# A nanobody against 3-oxoacyl-[acyl-carrier protein] reductase

The starting design is a 113-residue nanobody (VHH) aimed at a 3-oxoacyl-[acyl-carrier protein] reductase from Actinomycetes. It has no well-defined position on the target, so its contacts cannot be assigned. All structures and effects described here come from modelling, and none has been checked by experiment.

Target: MTSLRRDPMPLRGRTALVTGGGRRGGIGHATACRLASYGASVVVHHFAPHDATQDWGADDVEAAVDDVRGHLVAEGAVVAGLHADLADPAEPQRVVQAARRIVGPLDLLVANQALSGSDGPLGDLADELDRHWAVDARASILLAQAWANAHDDARPGGAIVLLTSGQERGPMPGEVAYAAAKAAVAGITPTSSPTAGSGSTR

Starting design: DVQLVESGGGLVQPGGSLRLSCAASESKLFLYDIAWYRQGPGEQRELVAVIYTLDSAKYADSVKGRFTISRDNAKNMVYLLMSNLRPEDTAVYYCNRSRNAPWGQGTQVTVSS

The predicted pose of the binder on its target:
């Protein structure tokens, strides 16, 4: 029986992009916090209208990114935010490239963005459906493509974690974040090639 | 942690222009979204403009079309160009990376005849 090995920073020196991480209490935010606490550098993508007259009472995205930064533990690790509307088909590649300029080669992609429903009247249902598909599905595919095209296969490890929108009664955000972080650690283990989705077997 | 220092305030007549500067103490300004806030006498601090890490910007309705936020990462500077100034723009102006980060001393802008 191997003893439980508890590396406090299993992702030291590693880099991640987490999309849809700008809402405290959300799965993306919780995942970003966990990855930072494991020693990774984390780029947090977010998109929400930012009203210059609004402040801290409306889940300020700036405070959410700072909260992730407060979870950093490894020397030299950084957290940065990226604001982008992933409904625009050019933005997934731009976001991956910007994240690479901030933290270098990306080891991990956690695609978590989704529209959380409609804020408008049902009079434009077709446009709302198109926007939901563009954010919930197409952007994840384009993010994965951009990550894979830029990924150096010689760099050890790498993982994509796609967080599906599920039942509202699915796992609590902390449990999903824990599972995503474990999948990321497994994908970073140096004995494997990069994989789509969760990390590969060892 | 980045420290930010505001400068460039002053007294200006209505319709005039000023450019405020926000200087970073470190070379990693590109890691942060940076915002300008202002606080008038007896008022709460309000957000004026934000520049994001991809250099898109957003403005309060009260300043849209008159103010321009910009960034020069090579110089570690963020700027607020204020045009067509009005008496109601009189305030102490601050730049910061988030509301939870320490605030600087700010720079006073006074718009008066």
């Amino acid at each position: 029986m191997t003893s439980l090995r508890r590396d406090p920073m299993p992702l030291r020196g590693r880099t991640a992009l987490v999309t849809g991480g700008g809402r405290r209490g959300g799965i993306g935010h919780a995942t970003a916090c966990r990855l930072a606490s494991y020693g990774a550098s984390v780029v947090v993508h977010h998109f929400a209208p930012h009203d210059a007259t609004q402040d801290w009472g409306a889940d300020d995205v700036e405070a959410a990114v700072d909260d992730v930064r407060g979870h950093l533990v490894a020397e030299g690790a950084v957290v940065a935010g990226l604001h982008a509307d992933l409904a625009d088909p050019a933005e997934p590649q731009r976001v991956v490239q910007a994240a690479r300029r901030i933290v270098g080669p990306l080891d991990l992609l956690v695609a978590n963005q989704a529209l959380s429903g409609s804020d408008g009247p049902l009079g434009d249902l077709a446009d709302e459906l198109d926007r939901h598909w563009a954010v919930d599905a197409r952007a994840s595919i384009l993010l994965a493509q951009a990550w894979a095209n830029a990924h150096d296969d010689a760099r050890p490890g790498g993982a994509i974690v796609l967080l599906t929108s599920g039942q509202e009664r699915g796992p609590m955000p902390g449990e999903v974040a824990y599972a995503a972080a474990k999948a990321a650690v497994a994908g970073i283990t140096p004995t494997s090639s990069p994989t789509a989705g969760s990390g590969s077997t060892r | 942690d980045v420290q930010l220092v505001e400068s460039g305030g002053g007294l200006v007549q209505p319709g005039g222009s000023l450019r405020l500067s926000c200087a970073a103490s470190e070379s990693k300004l590109f890691l942060y979204d940076i915002a300008w806030y202002r606080q008038g006498p007896g008022e709460q601090r309000e957000l004026v403009a934000v520049i994001y890490t991809l250099d898109s910007a957003k403005y309060a309705d009260s300043v849209k079309g008159r103010f321009t936020i910009s960034r020069d990462n090579a110089k570690n500077m963020v700027y607020l160009l204020m045009s067509n100034l009005r008496p109601e723009d009189t305030a102490v102006y601050y730049c910061n990376r988030s509301r939870n980060a320490p605030w600087g001393q700010g720079t006073q802008v006074t718009v008066s005849s």

Residues are numbered sequentially along each chain, not by an antibody scheme. Every substitution is in the binder, and each mutant is built on and compared with the running best.

## The three CDR loops

The first mutant, L31Y/R99N, puts an aromatic ring in CDR1 and removes a positive charge from CDR3. Neither original residue has a known partner. Predicted affinity is lower. The placement remains uncertain, so no contact explains the drop, and the starting design stays.

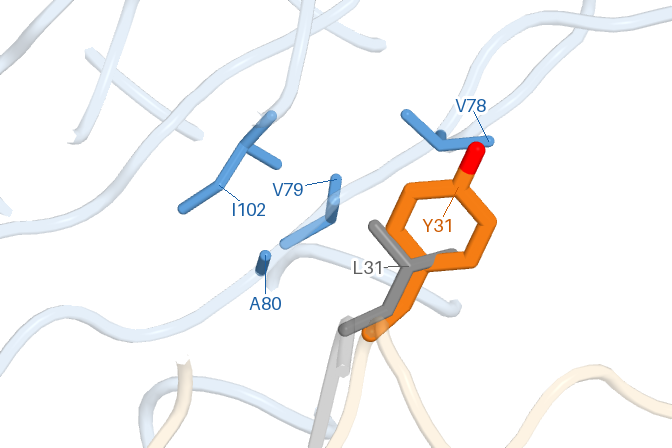
L31Y near target Val78, Ala80 and Ile102, with the old side chain gray, the new one orange and target residues blue. The close-ups each come from a single predicted structure, whose polar contacts are dashed; the text counts only contacts that most of the models share.

D33N/R97K neutralizes an acid in CDR1 and exchanges one base for another in CDR3, again at positions without assignable contacts. This mutant is predicted to bind worse. It also lacks a reliable pose, which leaves the cause open.

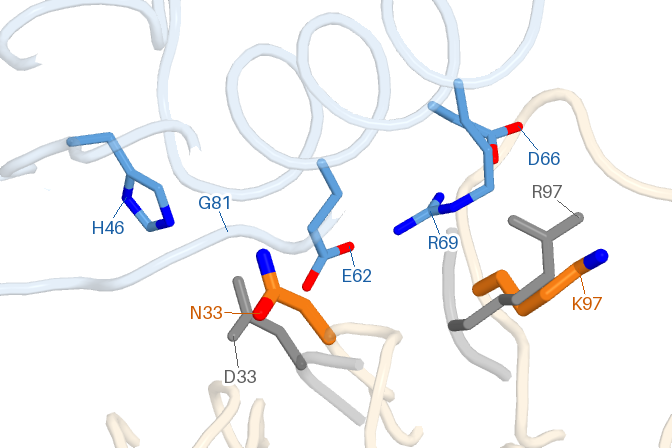
D33N/R97K with target His46, Glu62, Asp66 and Arg69.

S56D replaces a CDR2 serine, whose surroundings are unknown, with an acid. Predicted affinity is higher, and the nanobody now takes a defined position. Binder Asp56 hydrogen-bonds to His83 on a target strand, and its carboxylate, a strong acceptor, may help fix the loop there. S56D becomes the running best.

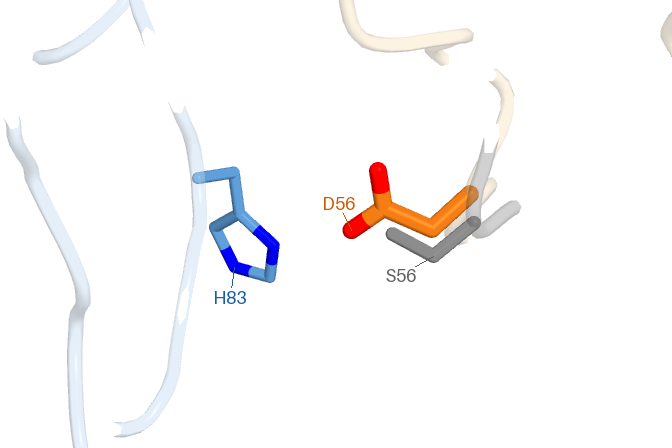
S56D beside target His83.

## Along the target strand and its neighbouring helices

In L31E/V50H, two aliphatic residues become polar. Binder Leu31 packs against target Val78 and makes a backbone hydrogen bond to target Arg69, while binder Val50 only grazes target Trp56 and Glu62. The pair is predicted to bind much worse, and the defined pose is lost. A carboxylate would suit the nonpolar Val78 poorly, but the histidine could also be responsible.

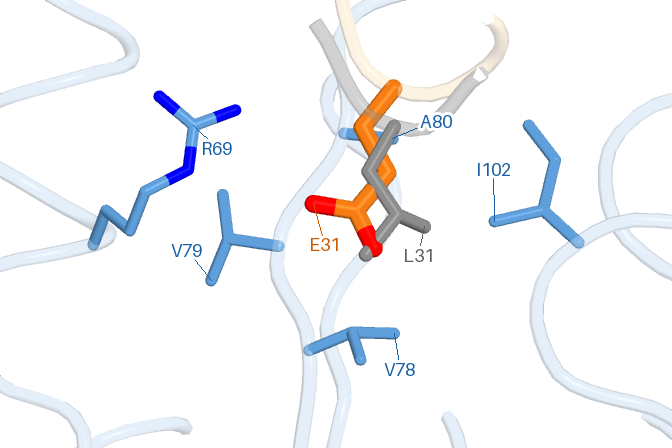
L31E, one of the two substitutions, with target Arg69, Val78 and Ala80.

L54M alters the CDR2 leucine that rests on target Leu82 and Ala98, between the strand and a helix. Predicted affinity is essentially unchanged. The longer methionine keeps both partners and reaches target Arg94 and Val95, and binder Arg99 gains a salt bridge to target Asp59. These additions bring no evident advantage, and the running best keeps its leucine.

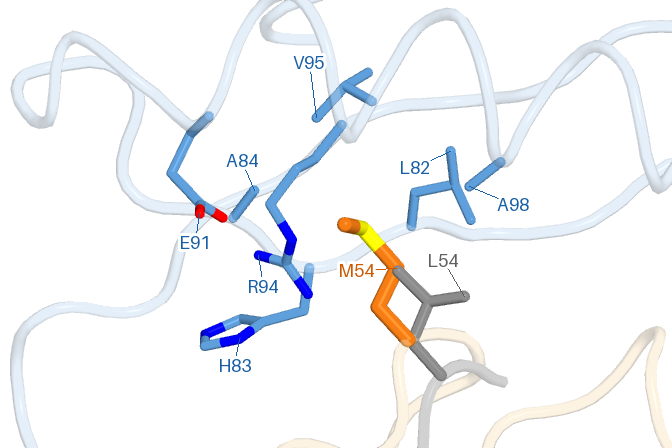
L54M among target Leu82, Arg94, Val95 and Ala98.

## The edges of the interface

Binder Asn100, in CDR3, lies just within reach of target Arg24 and Ala63. With N100H, predicted binding stays about level. The histidine ring packs on target Ala63, a contact probably too small to matter, and is not kept.

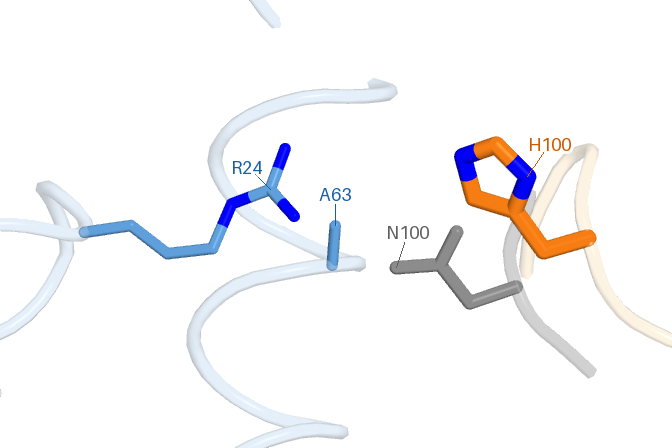
N100H with target Arg24 and Ala63.

Y59F removes the hydroxyl from a CDR2 tyrosine that brushes target Trp56. The mutant is predicted to bind about as well as before. Phenylalanine makes no lasting target contact, suggesting that the hydroxyl contributes little. The running best is still S56D.

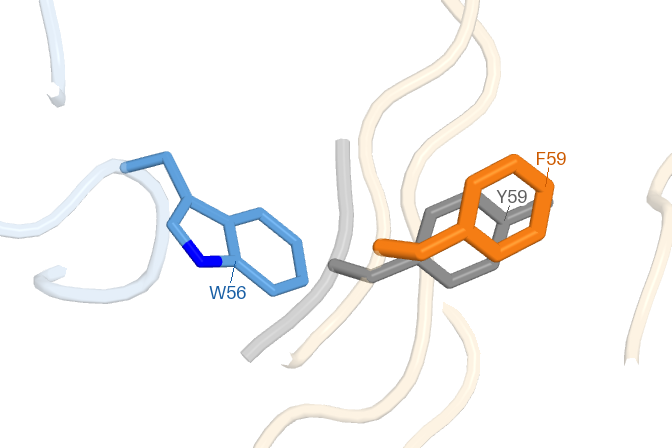
Y59F near target Trp56.

## CDR2 and the helix facing CDR3

Y52H shrinks the CDR2 ring that packs against target His46 and His83. Predicted affinity is lower, and the pose becomes uncertain. Histidine may fail to reproduce the packing that tyrosine provides in this particular orientation.

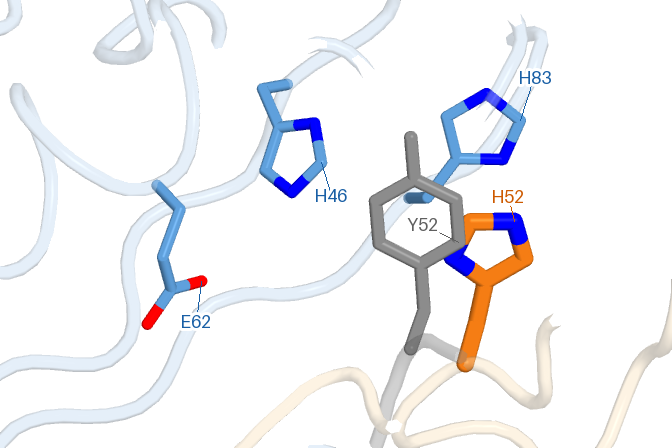
Y52H with target His46, Glu62 and His83.

L54D/R97A changes both the leucine on target Leu82 and Ala98 and a CDR3 arginine. Binder Arg97 packs and forms a salt bridge with target Asp66, though it also sits near the like charge of target Arg69. Predicted binding is far worse, with no dependable placement. Forcing an acid into a nonpolar site is a plausible cause, but the removal of the salt bridge cannot be separated from it.

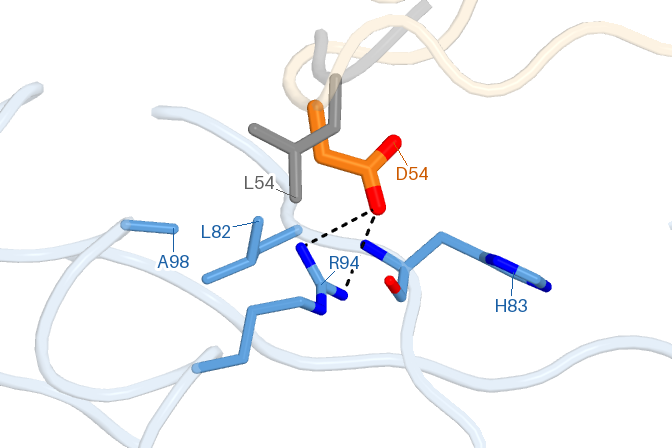
L54D, from the double mutant, with target Leu82, Arg94 and Ala98.

D33Q/R97G removes that same arginine side chain and replaces binder Asp33, which hydrogen-bonds to target His46. Predicted affinity hardly moves. The nanobody shifts: its Gln33 bonds to the backbone of target Ala58, and its Gly97 only skims target Glu62. Binder Lys58 bonds to the backbone of target Ala48, while binder Ser98 and Arg99 engage Glu62. These contacts may offset the losses, so the Arg97 salt bridge appears replaceable. The mutant is not carried forward.

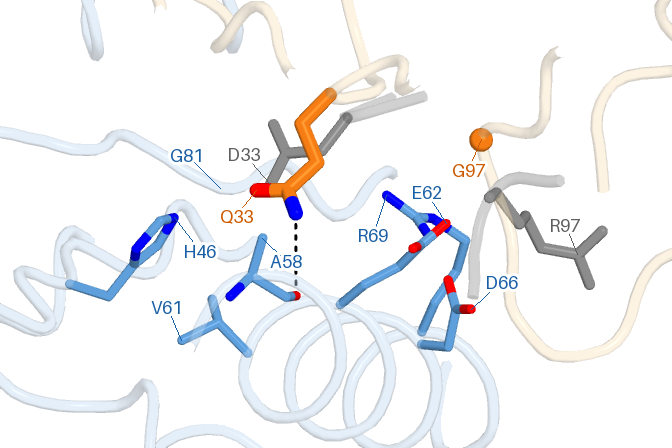
D33Q/R97G with target His46, Ala58, Glu62 and Asp66.

## CDR1 and CDR2 across the strand

L31Y now comes alone, replacing the leucine that lies on target Val78 and bonds through its backbone to target Arg69. This mutant is predicted to bind much worse and has no settled pose. Since nothing else changes, tyrosine is the cause, probably because its large, polar-tipped ring does not fit where leucine does. That agrees with the earlier mutants at this position.

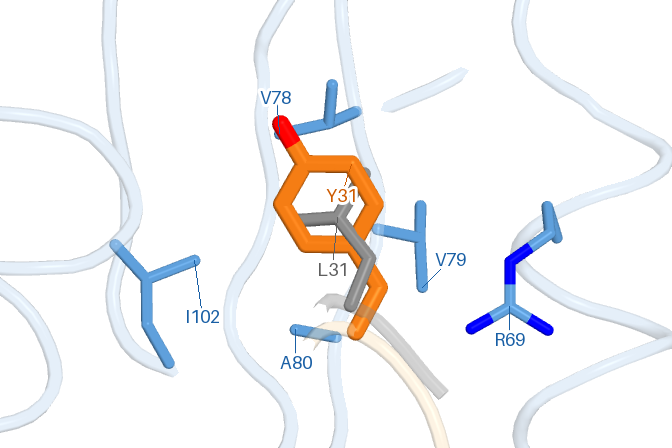
L31Y with target Arg69, Val78 and Ala80.

F30I/L54M combines a change at binder Phe30, which has no persistent target contact, with the exchange of the leucine on target Leu82 and Ala98. Predicted affinity is much higher, and this becomes the running best. Binder Ile30 packs on target Ile102, and binder Met54 on target Leu82, Arg94 and Val95. The pose shifts, bringing binder Asp33, Ala35 and Val50 against target Trp56. Binder Leu31 gives up its bond to target Arg69, and binder Tyr52 leaves the two target histidines.

L54M alone made no clear difference, so the gain seems to require F30I, either by itself or together with methionine. The compact isoleucine may let CDR1 settle against the helix in a way the phenyl ring does not.

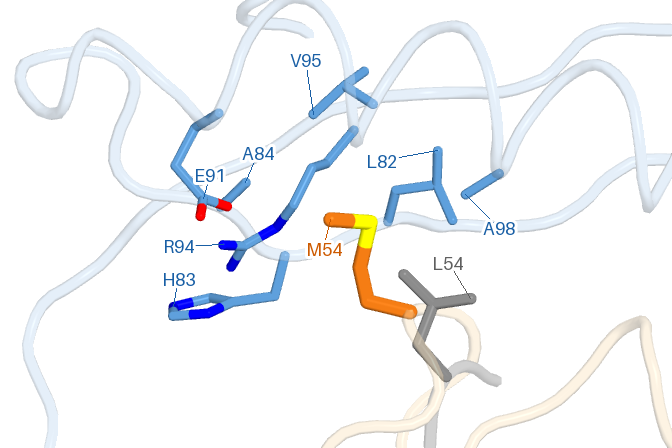
L54M, which accompanies F30I, with target Leu82, Arg94 and Val95.

## Around target Trp56 and the charged rim

Y52K/A57T makes two changes in CDR2. Binder Tyr52 now packs on target Trp56, whereas binder Ala57 has no regular partner. The mutant is predicted to bind better and takes over as the running best. Lys52 only grazes target His83, and Thr57 makes no steady contact. The gains lie nearby, where target Arg94 forms a backbone hydrogen bond with binder Met54 and a salt bridge with binder Asp56. The loop may be seated more favorably, but neither substitution can be credited alone.

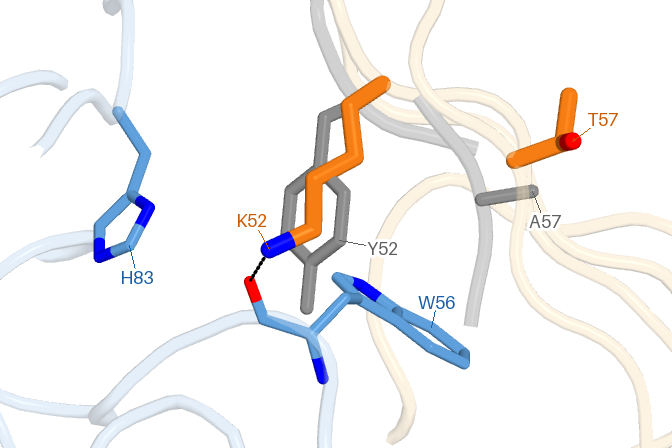
Y52K/A57T with target Trp56 and His83.

Y32Q/D55E replaces the binder tyrosine that packs on target Arg69 and lengthens the binder aspartate that pairs with target Arg101. Predicted affinity falls sharply, and the placement is no longer reliable. Glutamine lacks a ring to lay against arginine, and glutamate may carry its charge too far out. Either or both could account for the loss.

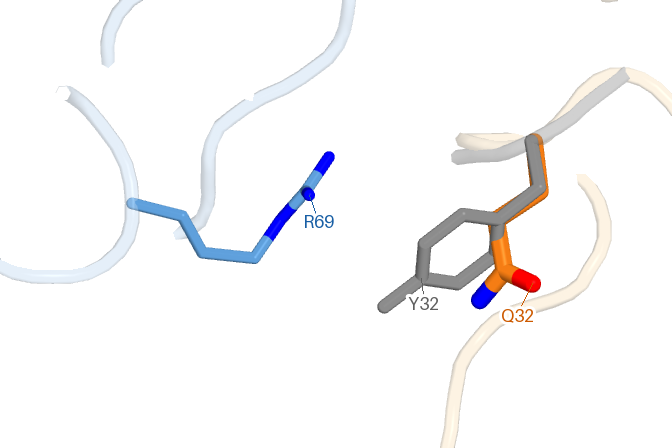
Y32Q beside target Arg69, with the mutant laid onto the earlier design's pose.

In V50T/R99N, the residues replaced are binder Val50, on target Trp56, and binder Arg99, which forms a salt bridge with target Asp55. Predicted binding is about the same. Neither new residue holds a target contact, so both interactions look dispensable, perhaps because other binder residues also surround Trp56 and the salt bridge may be exposed to water. The running best stands.

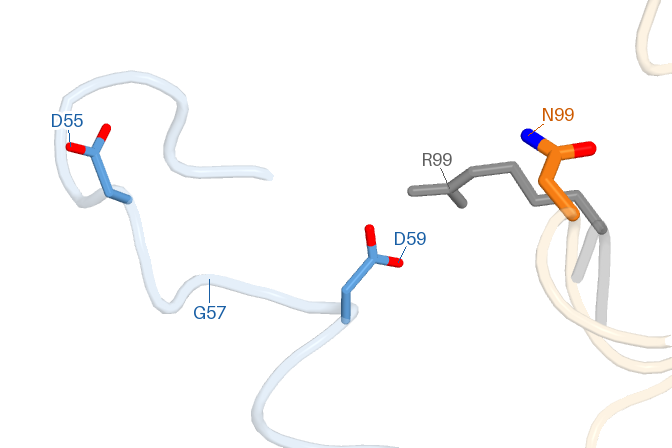
R99N, paired with V50T, near target Asp55, Gly57 and Asp59.

## The pocket between strand and helix

M54V shortens the binder methionine that packs on target Leu82, Arg94 and Val95 and bonds through its backbone to Arg94. The mutant is predicted to bind far worse. Valine keeps Leu82, Arg94 and the hydrogen bond, but touches Ala98 instead of Val95. That exchange is not a full explanation, since leucine also missed Val95 and matched methionine in the earlier pose. More likely, a short, β-branched side chain fills this pocket poorly.

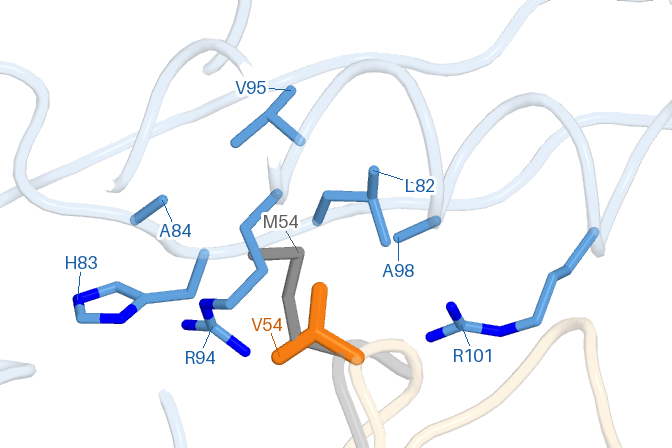
M54V with target Leu82, Arg94, Val95 and Ala98.

## What this target asks of a binder

The best design overall carries F30I/Y52K/L54M/S56D/A57T. It has a well-defined modelled interface and is predicted to bind much better than the start.

Final design: DVQLVESGGGLVQPGGSLRLSCAASESKLILYDIAWYRQGPGEQRELVAVIKTMDDTKYADSVKGRFTISRDNAKNMVYLLMSNLRPEDTAVYYCNRSRNAPWGQGTQVTVSS

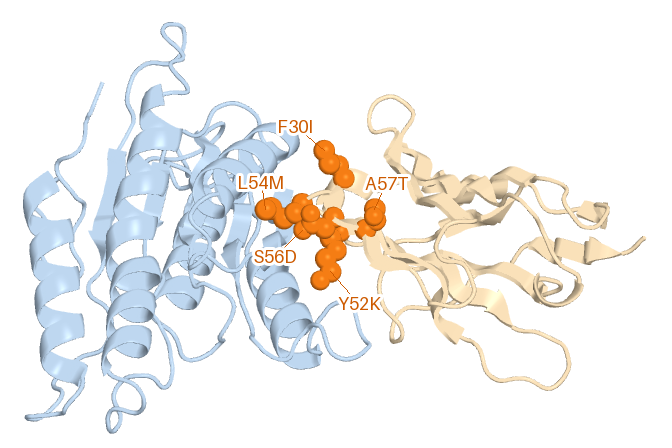
The final complex, with the target pale blue, the binder pale orange and side chains that differ from the start as orange spheres.

The predictions favor aliphatic side chains along the target's strand and adjacent helix: binder Ile30 on target Ile102, Leu31 on target Val78 and Ala80, and a long nonpolar residue such as Met54 among target Leu82, Arg94 and Val95. Binder Thr53 adds a hydrogen bond to the backbone of target Gly81. Acids suit the helix's arginines, with binder Asp55 facing Arg101 and binder Asp56 facing Arg94, and the ring of binder Tyr32 lies on target Arg69.

Target Trp56 is cradled by binder Ala35 and Val50 and the framework residues Tyr37 and Leu47. CDR3 meets acidic target residues through Arg97 (Asp66), Ser98 (Glu62) and Arg99 (Asp55), although each arginine can be lost in a double mutant with little predicted cost. Lys52 and Thr57 are favored as a pair, apparently indirectly.

The predictions argue against tyrosine at binder position 31, valine at 54 and, in the earlier pose, histidine at 52. They also disfavor acids at 31 or 54 and the Y32Q/D55E combination, though that evidence comes only from double mutants.